User: The target is ribosome-binding factor A from Candidatus Moranbacteria.

Target sequence: MTYSRIDRINELIKETLAEIIQEEAEISPGVFLTVVKVDTSRDLRYARVFVSVFPERKFQKTIDLLRKKIYSIQGTLNKKLHMKPLPRIEFVADKTEVEADKIEKLLKEIK

Starting minibinder sequence: SRRREARLDRVFQRRKRAVRAAPGDPAAKERAWKAAQALNLYKQRNPNPSRAFVRLYREMLRFSEEVYQ

The predicted pose of the binder on its target:
């Protein structure tokens, strides 16, 4: 069940980071960051964290902020996750249509 | 859960009203921002929220673009 374990780890990291970033990153009011997915290596040493930002014009500034705070965010993640090995995270821009399409679908469904 | 969605709605609506009543009040804007962040976290953790929550989330995005520019 190794595939199922990685999926659970990805979801755990995703949920935990969404909370940590909201509490610690000091993202500017009006800017919304979403952790879209997490891709943890099979040896659990590394995790790519795909993020998107709304509105899009704020994307680069927000990514730069996350990268400046990477040590603090990683430290808090380490404290909340008691796993070994503990993945080293890296923030990756998610420029795919998946997140934009989800937001657009939500907006259309309301109308 | 639906109870959590209803609480998020009540809190956001109250804080939105406070911003509307005092548009220059930074404390009111800060409190509304905290409520907006709570909606965003809930949305990230709940891929199939109620139709009412989707409406609330859309309203929050419009409000936030108006107020926090």
């Amino acid at each position: 069940m190794t595939y199922s374990r990685i999926d659970r780890i990805n979801e755990l990291i995703k949920e935990t980071l969404a909370e940590i970033i909201q509490e610690e990153a000091e993202i500017s009011p009006g800017v919304f960051l979403t952790v879209v997915k997490v891709d943890t290596s099979r040896d659990l040493r590394y995790a790519r964290v795909f993020v998107s930002v709304f509105p899009e014009r704020k994307f680069q500034k927000t990514i730069d902020l996350l990268r400046k705070k990477i040590y603090s965010i990683q430290g808090t993640l380490n404290k909340k996750l008691h796993m070994k090995p503990l993945p080293r995270i890296e923030f990756v821009a998610d420029k795919t249509e998946v997140e934009a399409d989800k937001i657009e679908k939500l907006l259309k469904e309301i109308k | 859960s639906r109870r959590r969605e209803a609480r998020l709605d009540r809190v956001f609506q109250r804080r939105k009203r406070a911003v509307r009543a005092a548009p220059g009040d930074p404390a009111a804007k800060e409190r509304a921002w905290k409520a907006a962040q709570a909606l965003n976290l809930y949305k990230q953790r709940n891929p199939n929220p109620s139709r009412a929550f989707v409406r609330l989330y859309r309203e929050m995005l419009r409000f936030s673009e108006e107020v926090y520019q």

Advisor: None of these binders has been made or tested, so every structure and binding effect here is a prediction.

User: For the first trial, would Y68N+Q69R give a stronger or weaker binder?

Advisor: Weaker, by prediction, so the starting design remains the incumbent, the best so far. Binder Y68, at the end of helix 3, rests against P29 and G30 in a target loop. Asparagine still reaches both, but probably covers them less well than a broad ring. Position 69 makes no lasting contact before or after, and the substitutions' separate effects are unknown.

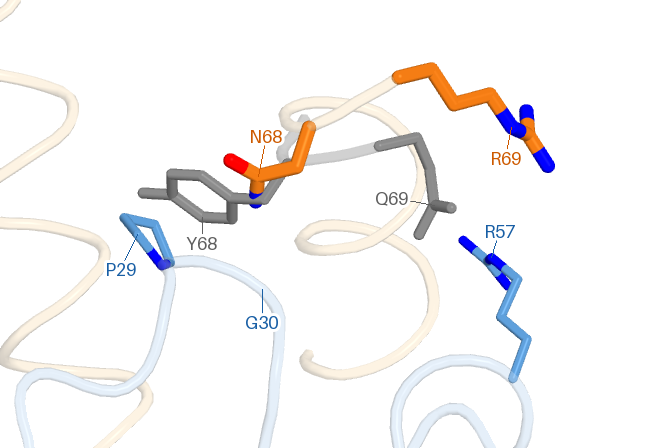
Y68N+Q69R near target P29, G30 and R57, with old side chains gray, new ones orange and target residues blue. These views use one predicted model apiece and draw its polar contacts as dashes; only those that persist from model to model count as bonds in the text.

User: What is the expected binding outcome of R45Y+R55A?

Advisor: Probably diminished binding, and the pair is dropped. On binder helix 2, R45 hydrogen-bonds to the backbone of target E15 and forms a salt bridge with E19, whereas tyrosine only leans on E15. On helix 3, A55 gives up the arginine's contact with target I110. Binder Q44 also loses its hydrogen bond to target L33. Either substitution could be responsible.

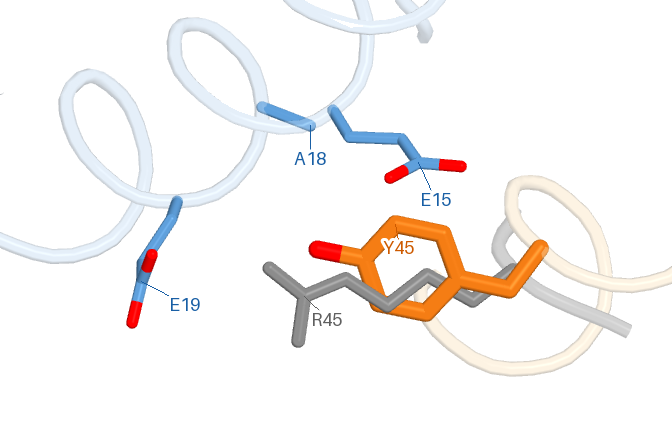
R45Y with target E15, A18 and E19.

User: True or false: L61W would cost the binder some of its binding.

Advisor: True, binding is predicted to fall, so leucine stays. L61, on binder helix 3, nestles against target F32 and F54. Tryptophan keeps these contacts and extends to E99. The likely trouble is bulk, with a large ring fitting less comfortably between the phenylalanines.

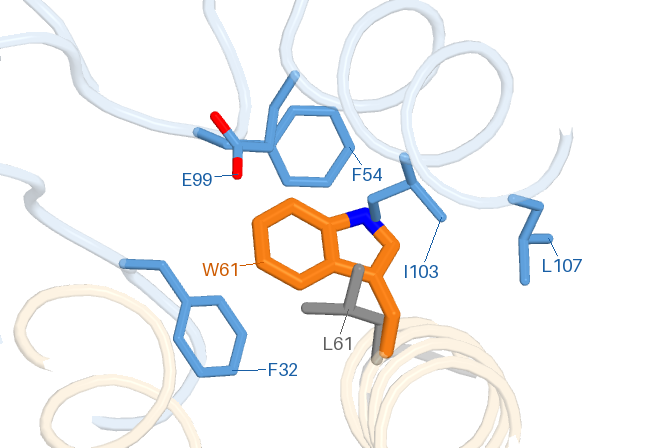
L61W with target F32, F54, E99, I103 and L107.

User: Would R4E+V11A make it stronger or weaker?

Advisor: Stronger in the predictions, and this becomes the incumbent. Both positions are on binder helix 1, without any persistent target contact before or after. The salt bridge from binder K43 to target E99 even disappears, so contacts do not explain the gain. Glutamate near the start of a helix and alanine within one both tend to stabilize it, which might help.

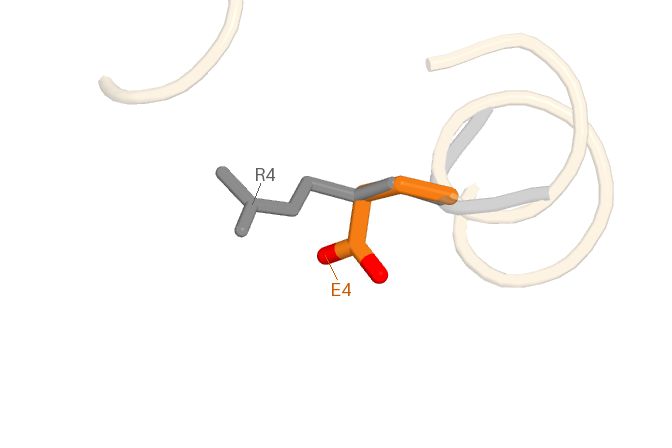
R4E, with no target residue close enough to draw.

User: What is expected from D9E+N40H?

Advisor: Probably improved binding, and both are carried forward. On binder helix 2, N40 touches target F32 and hydrogen-bonds to the backbone of L33, in a strand. Histidine preserves both interactions and also presses its ring against L33, while the backbone of binder Q37 gains a hydrogen bond to target Q22. Position 9, on helix 1, stays off the interface. That makes histidine the more plausible cause, though this trial cannot separate them.

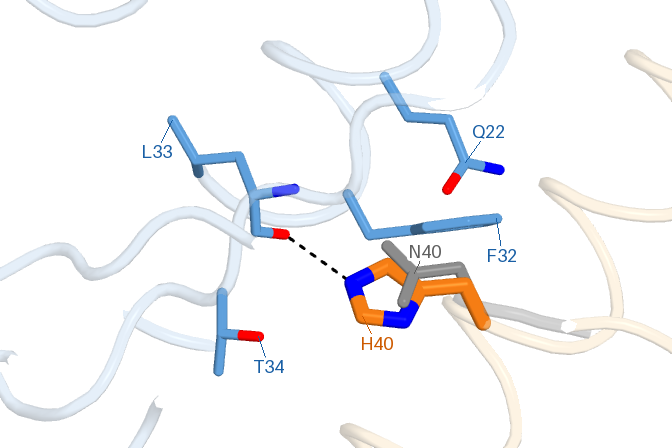
N40H with target Q22, F32, L33 and T34.

User: True or false: K43Y would weaken binding.

Advisor: False; it gains predicted binding and becomes the incumbent. K43, on binder helix 2, no longer has a stable partner, whereas tyrosine lies against I103 in the target's C-terminal helix. Covering that hydrophobic side chain probably helps. Binder R51 and V54 also pick up contacts with target I110 and L106, and H40 gains a hydrogen bond to target T34, although the Q37 backbone bond goes.

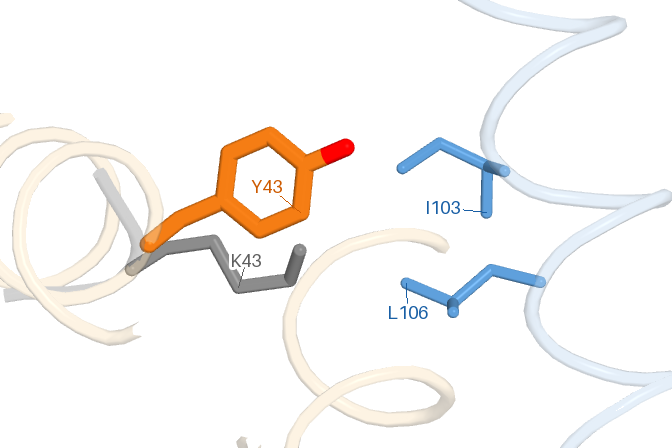
K43Y with target I103 and L106.

User: If Y43I+Q69W were made, would you call the result stronger or weaker?

Advisor: Weaker, as modelled, so neither is kept. Binder I43 touches target I103 and L106 and makes a backbone hydrogen bond to K102. At the binder's tip, Q69 only grazes target R57 and K58, while tryptophan meets F54, P55 and R57 and hydrogen-bonds to the G30 backbone. However, binder R51 leaves target I110, and binder R58 loses I103 and its salt bridge with E104. The new contacts may come at the expense of how helix 3 sits.

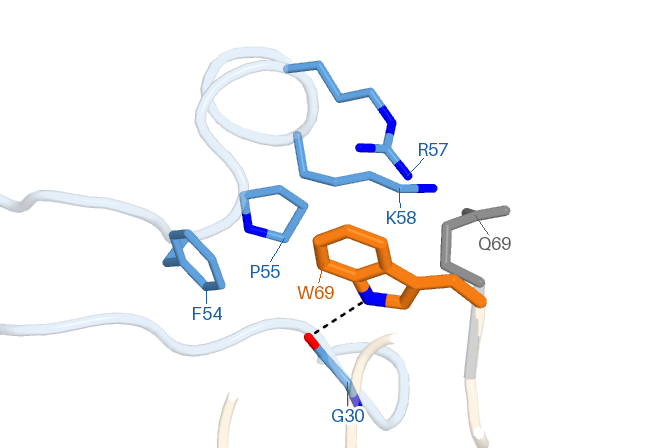
Q69W with target G30, F54, P55, R57 and K58.

User: What is the expected outcome of H40Y?

Advisor: Probably much diminished binding, so histidine stays. Tyrosine still contacts target F32 and L33 and hydrogen-bonds to T34, but the bond to the L33 backbone is gone. Binder A36, Q37 and L41 also lose their contacts with target F32, Q22 and A18, respectively. The longer side chain seems to prop helix 2 away from the target.

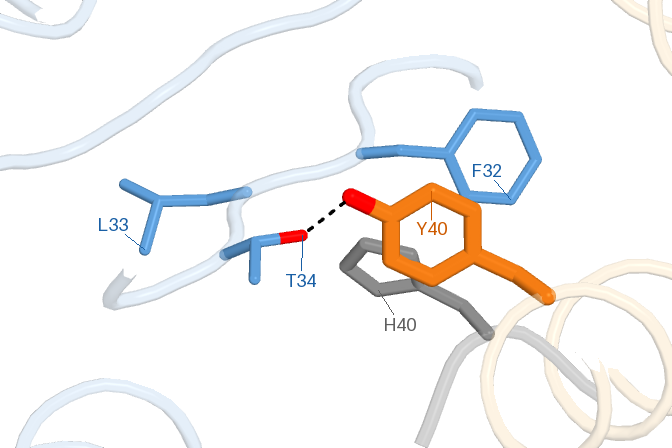
H40Y with target F32, L33 and T34.

User: True or false: W33I+R58S would cost some binding.

Advisor: True, the predicted loss is large, and the incumbent stands. W33, on binder helix 2, spans target P29, G30 and F32, and isoleucine misses G30. R58, on helix 3, lies along target I103 and L107 and pairs with E104, while serine merely brushes I103. Binder H40 also loses its hydrogen bond to target T34. Both substitutions shrink an interface side chain, so either could matter.

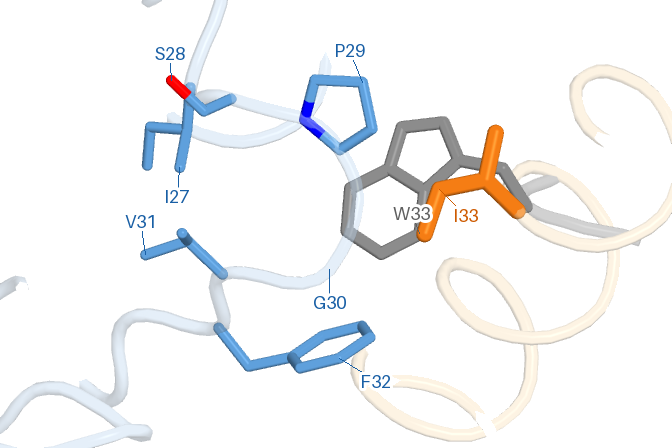
W33I with the target stretch from I27 to F32.

User: Would S64F give a stronger or weaker binder?

Advisor: Much weaker, according to the predictions, and it is discarded. S64, on binder helix 3, sits against target F32, and phenylalanine reaches G30 as well. Meanwhile binder H40 loses its hydrogen bond to target T34, and helix 3 rearranges its contacts along the target's C-terminal helix. I infer that there is only room for a small side chain here.

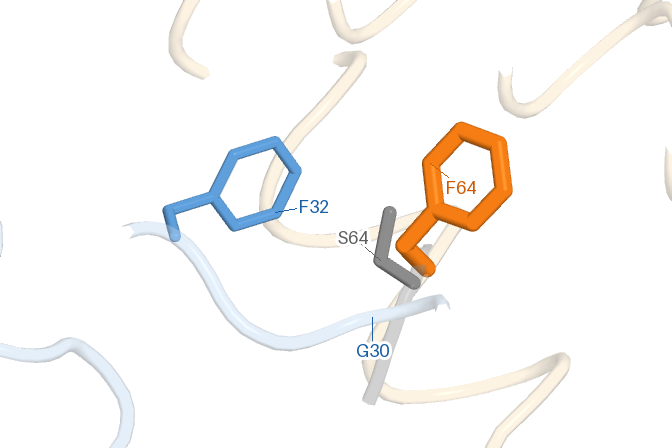
S64F with target G30 and F32.

User: What outcome is expected for R45M+R58Q?

Advisor: Probably unchanged binding, which leaves the incumbent in place. Binder M45 lies against target E15 and E19 without the arginine's hydrogen bond or salt bridge. Binder Q58 loses target L107, keeps I103 and replaces the E104 salt bridge with a hydrogen bond. Neither positive charge appears essential, perhaps because these long, flexible replacements cover similar ground.

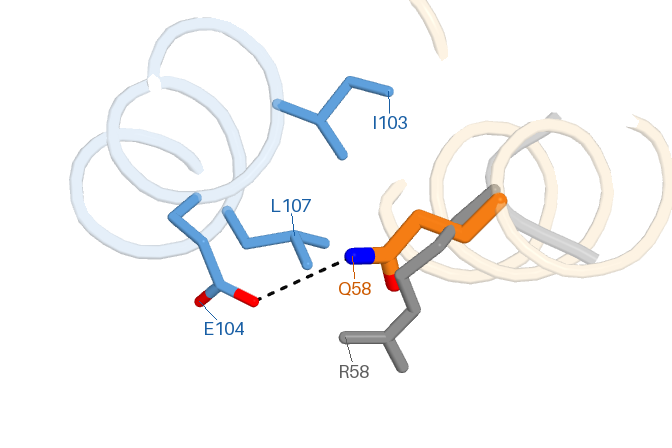
R58Q with target I103, E104 and L107.

User: True or false: Q37D+E65A would reduce binding.

Advisor: True, predicted binding drops sharply, and the pair is rejected. In the incumbent, Q37 on helix 2 touches target Q22, and E65 on helix 3 forms a salt bridge with target R57. The variant has no reliably predicted placement on the target, so its contacts cannot be read. Alanine cannot make that bridge and aspartate is shorter and charged, but any explanation is tentative.

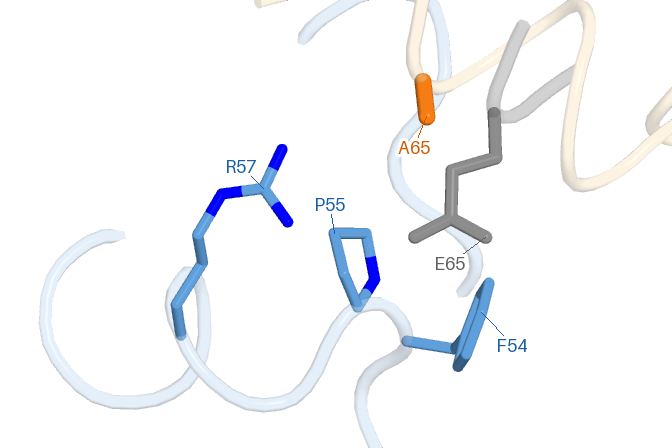
E65A with target F54, P55 and R57.

User: Would you call the binder stronger or weaker with Y57S?

Advisor: Weaker in the model, so tyrosine stays. Y57, on binder helix 3, covers target I103, while serine only skims L106. Binder H40 gains contact with target I103 but loses its hydrogen bond to the L33 backbone. Removing the ring probably leaves a gap that the neighbours fill poorly.

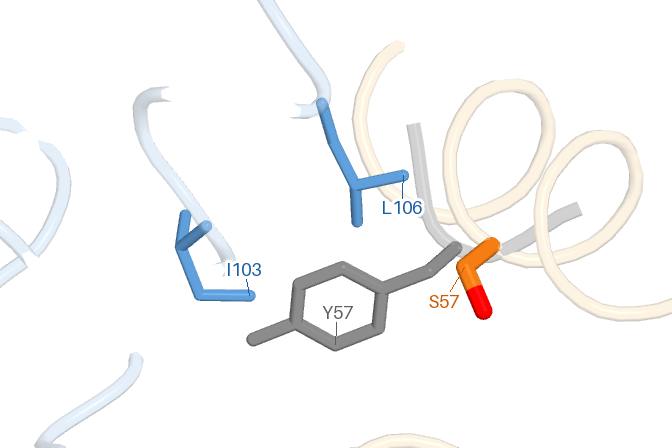
Y57S with target I103 and L106.

User: What is the expected binding outcome of Q37E?

Advisor: Probably diminished binding, so glutamine is retained. Glutamate still touches target Q22, but the binder shifts, and its A36, H40 and R51 lose contact with target F32, L33 and I110, respectively. Since the side chains are nearly the same size, negative charge is the likely problem, possibly because the target's E19 lies on the same helix face as Q22.

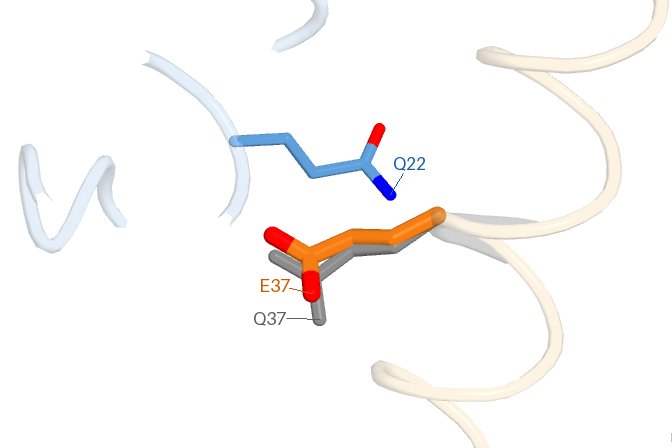
Q37E with target Q22.

User: True or false: Y68V would cost the binder some binding.

Advisor: True, a loss is predicted, and the incumbent holds. Valine touches the same target residues as tyrosine, P29 and G30, so the contacts alone do not explain it. As with asparagine earlier, a smaller side chain may cover this loop less fully than a flat ring.

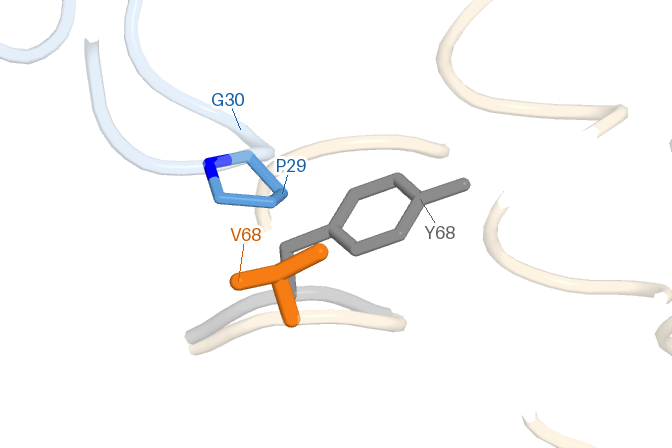
Y68V with target P29 and G30.

User: And L61Y+Y68V, stronger or weaker?

Advisor: Predicted to be much weaker, so it is set aside. Binder V68 again meets target P29 and G30. Binder Y61 keeps target F32 and F54 and extends to E99 and I103, while H40 loses its hydrogen bond to target T34. The drop exceeds that of Y68V alone, which suggests that tyrosine, like tryptophan, crowds position 61.

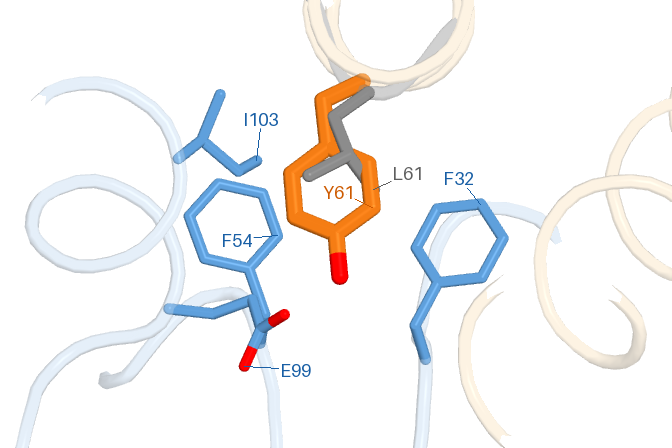
L61Y with target F32, F54, E99 and I103.

User: What is expected of H40M+R58K?

Advisor: Probably greatly diminished binding, and neither is adopted. Binder M40 retains only the contact with target F32, losing the hydrogen bonds to L33 and T34. Binder K58 keeps target I103 and the E104 salt bridge but no longer reaches L107. Because glutamine at 58 is tolerated alongside R45M, I suspect methionine, although it is not isolated here.

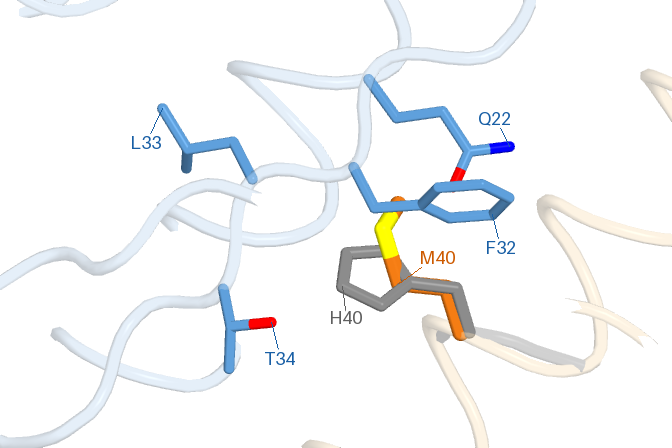
H40M with target Q22, F32, L33 and T34.

User: True or false: L41F+Y57F would weaken binding.

Advisor: True, computed binding declines, and the incumbent remains. L41, on binder helix 2, fits against the small target A18, whereas phenylalanine meets E19 and Q22 instead. Binder Q37 loses its contact with target Q22, and R45 its salt bridge with E19. Binder F57 keeps target I103, so crowding at 41 seems the likelier cause, though the missing hydroxyl at 57 could contribute.

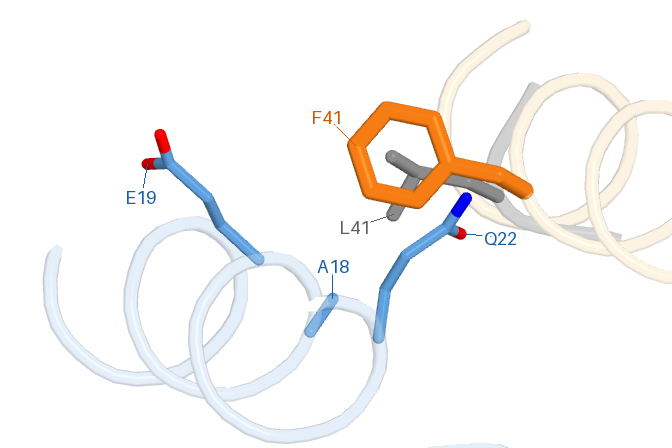
L41F with target A18, E19 and Q22.

User: Which design is best overall?

Advisor: The one carrying R4E+D9E+V11A+N40H+K43Y. It is predicted to bind far better than the starting design, with a confidently modelled interface.

Final sequence: SRREEARLERAFQRRKRAVRAAPGDPAAKERAWKAAQALHLYYQRNPNPSRAFVRLYREMLRFSEEVYQ

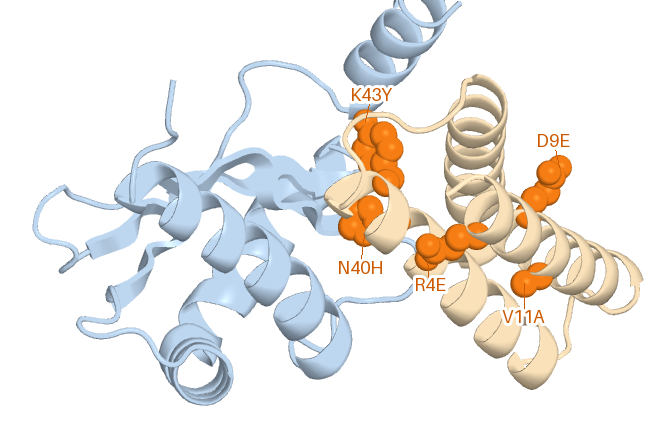
The final complex, with the target pale blue, the binder pale orange and side chains that differ from the start as orange spheres.

User: What does this target want from a binder?

Advisor: The predictions favor two helices enclosing target F32, using binder W33, A36, H40, M60, L61 and S64. Position 40 does best with a compact ring that hydrogen-bonds to the target strand at L33 and T34. Leucine suits 61, and a small side chain suits 64.

Around that centre, they favor aromatic rings at binder 43 and 57 over target I103, and at 68, and probably 33, over the P29 and G30 loop. Binder 37 prefers neutral glutamine to glutamate. Long side chains appear to suit binder 45 and 58 without needing a charge, while binder E65 pairs with target R57, although its own contribution is unknown.

The changes to avoid are large rings at binder 40, 61, 64 and perhaps 41, negative charge at 37, and small replacements for the rings at 57 and 68. Reaching more target residues often lowers predicted binding here, apparently because added bulk disturbs contacts that already fit.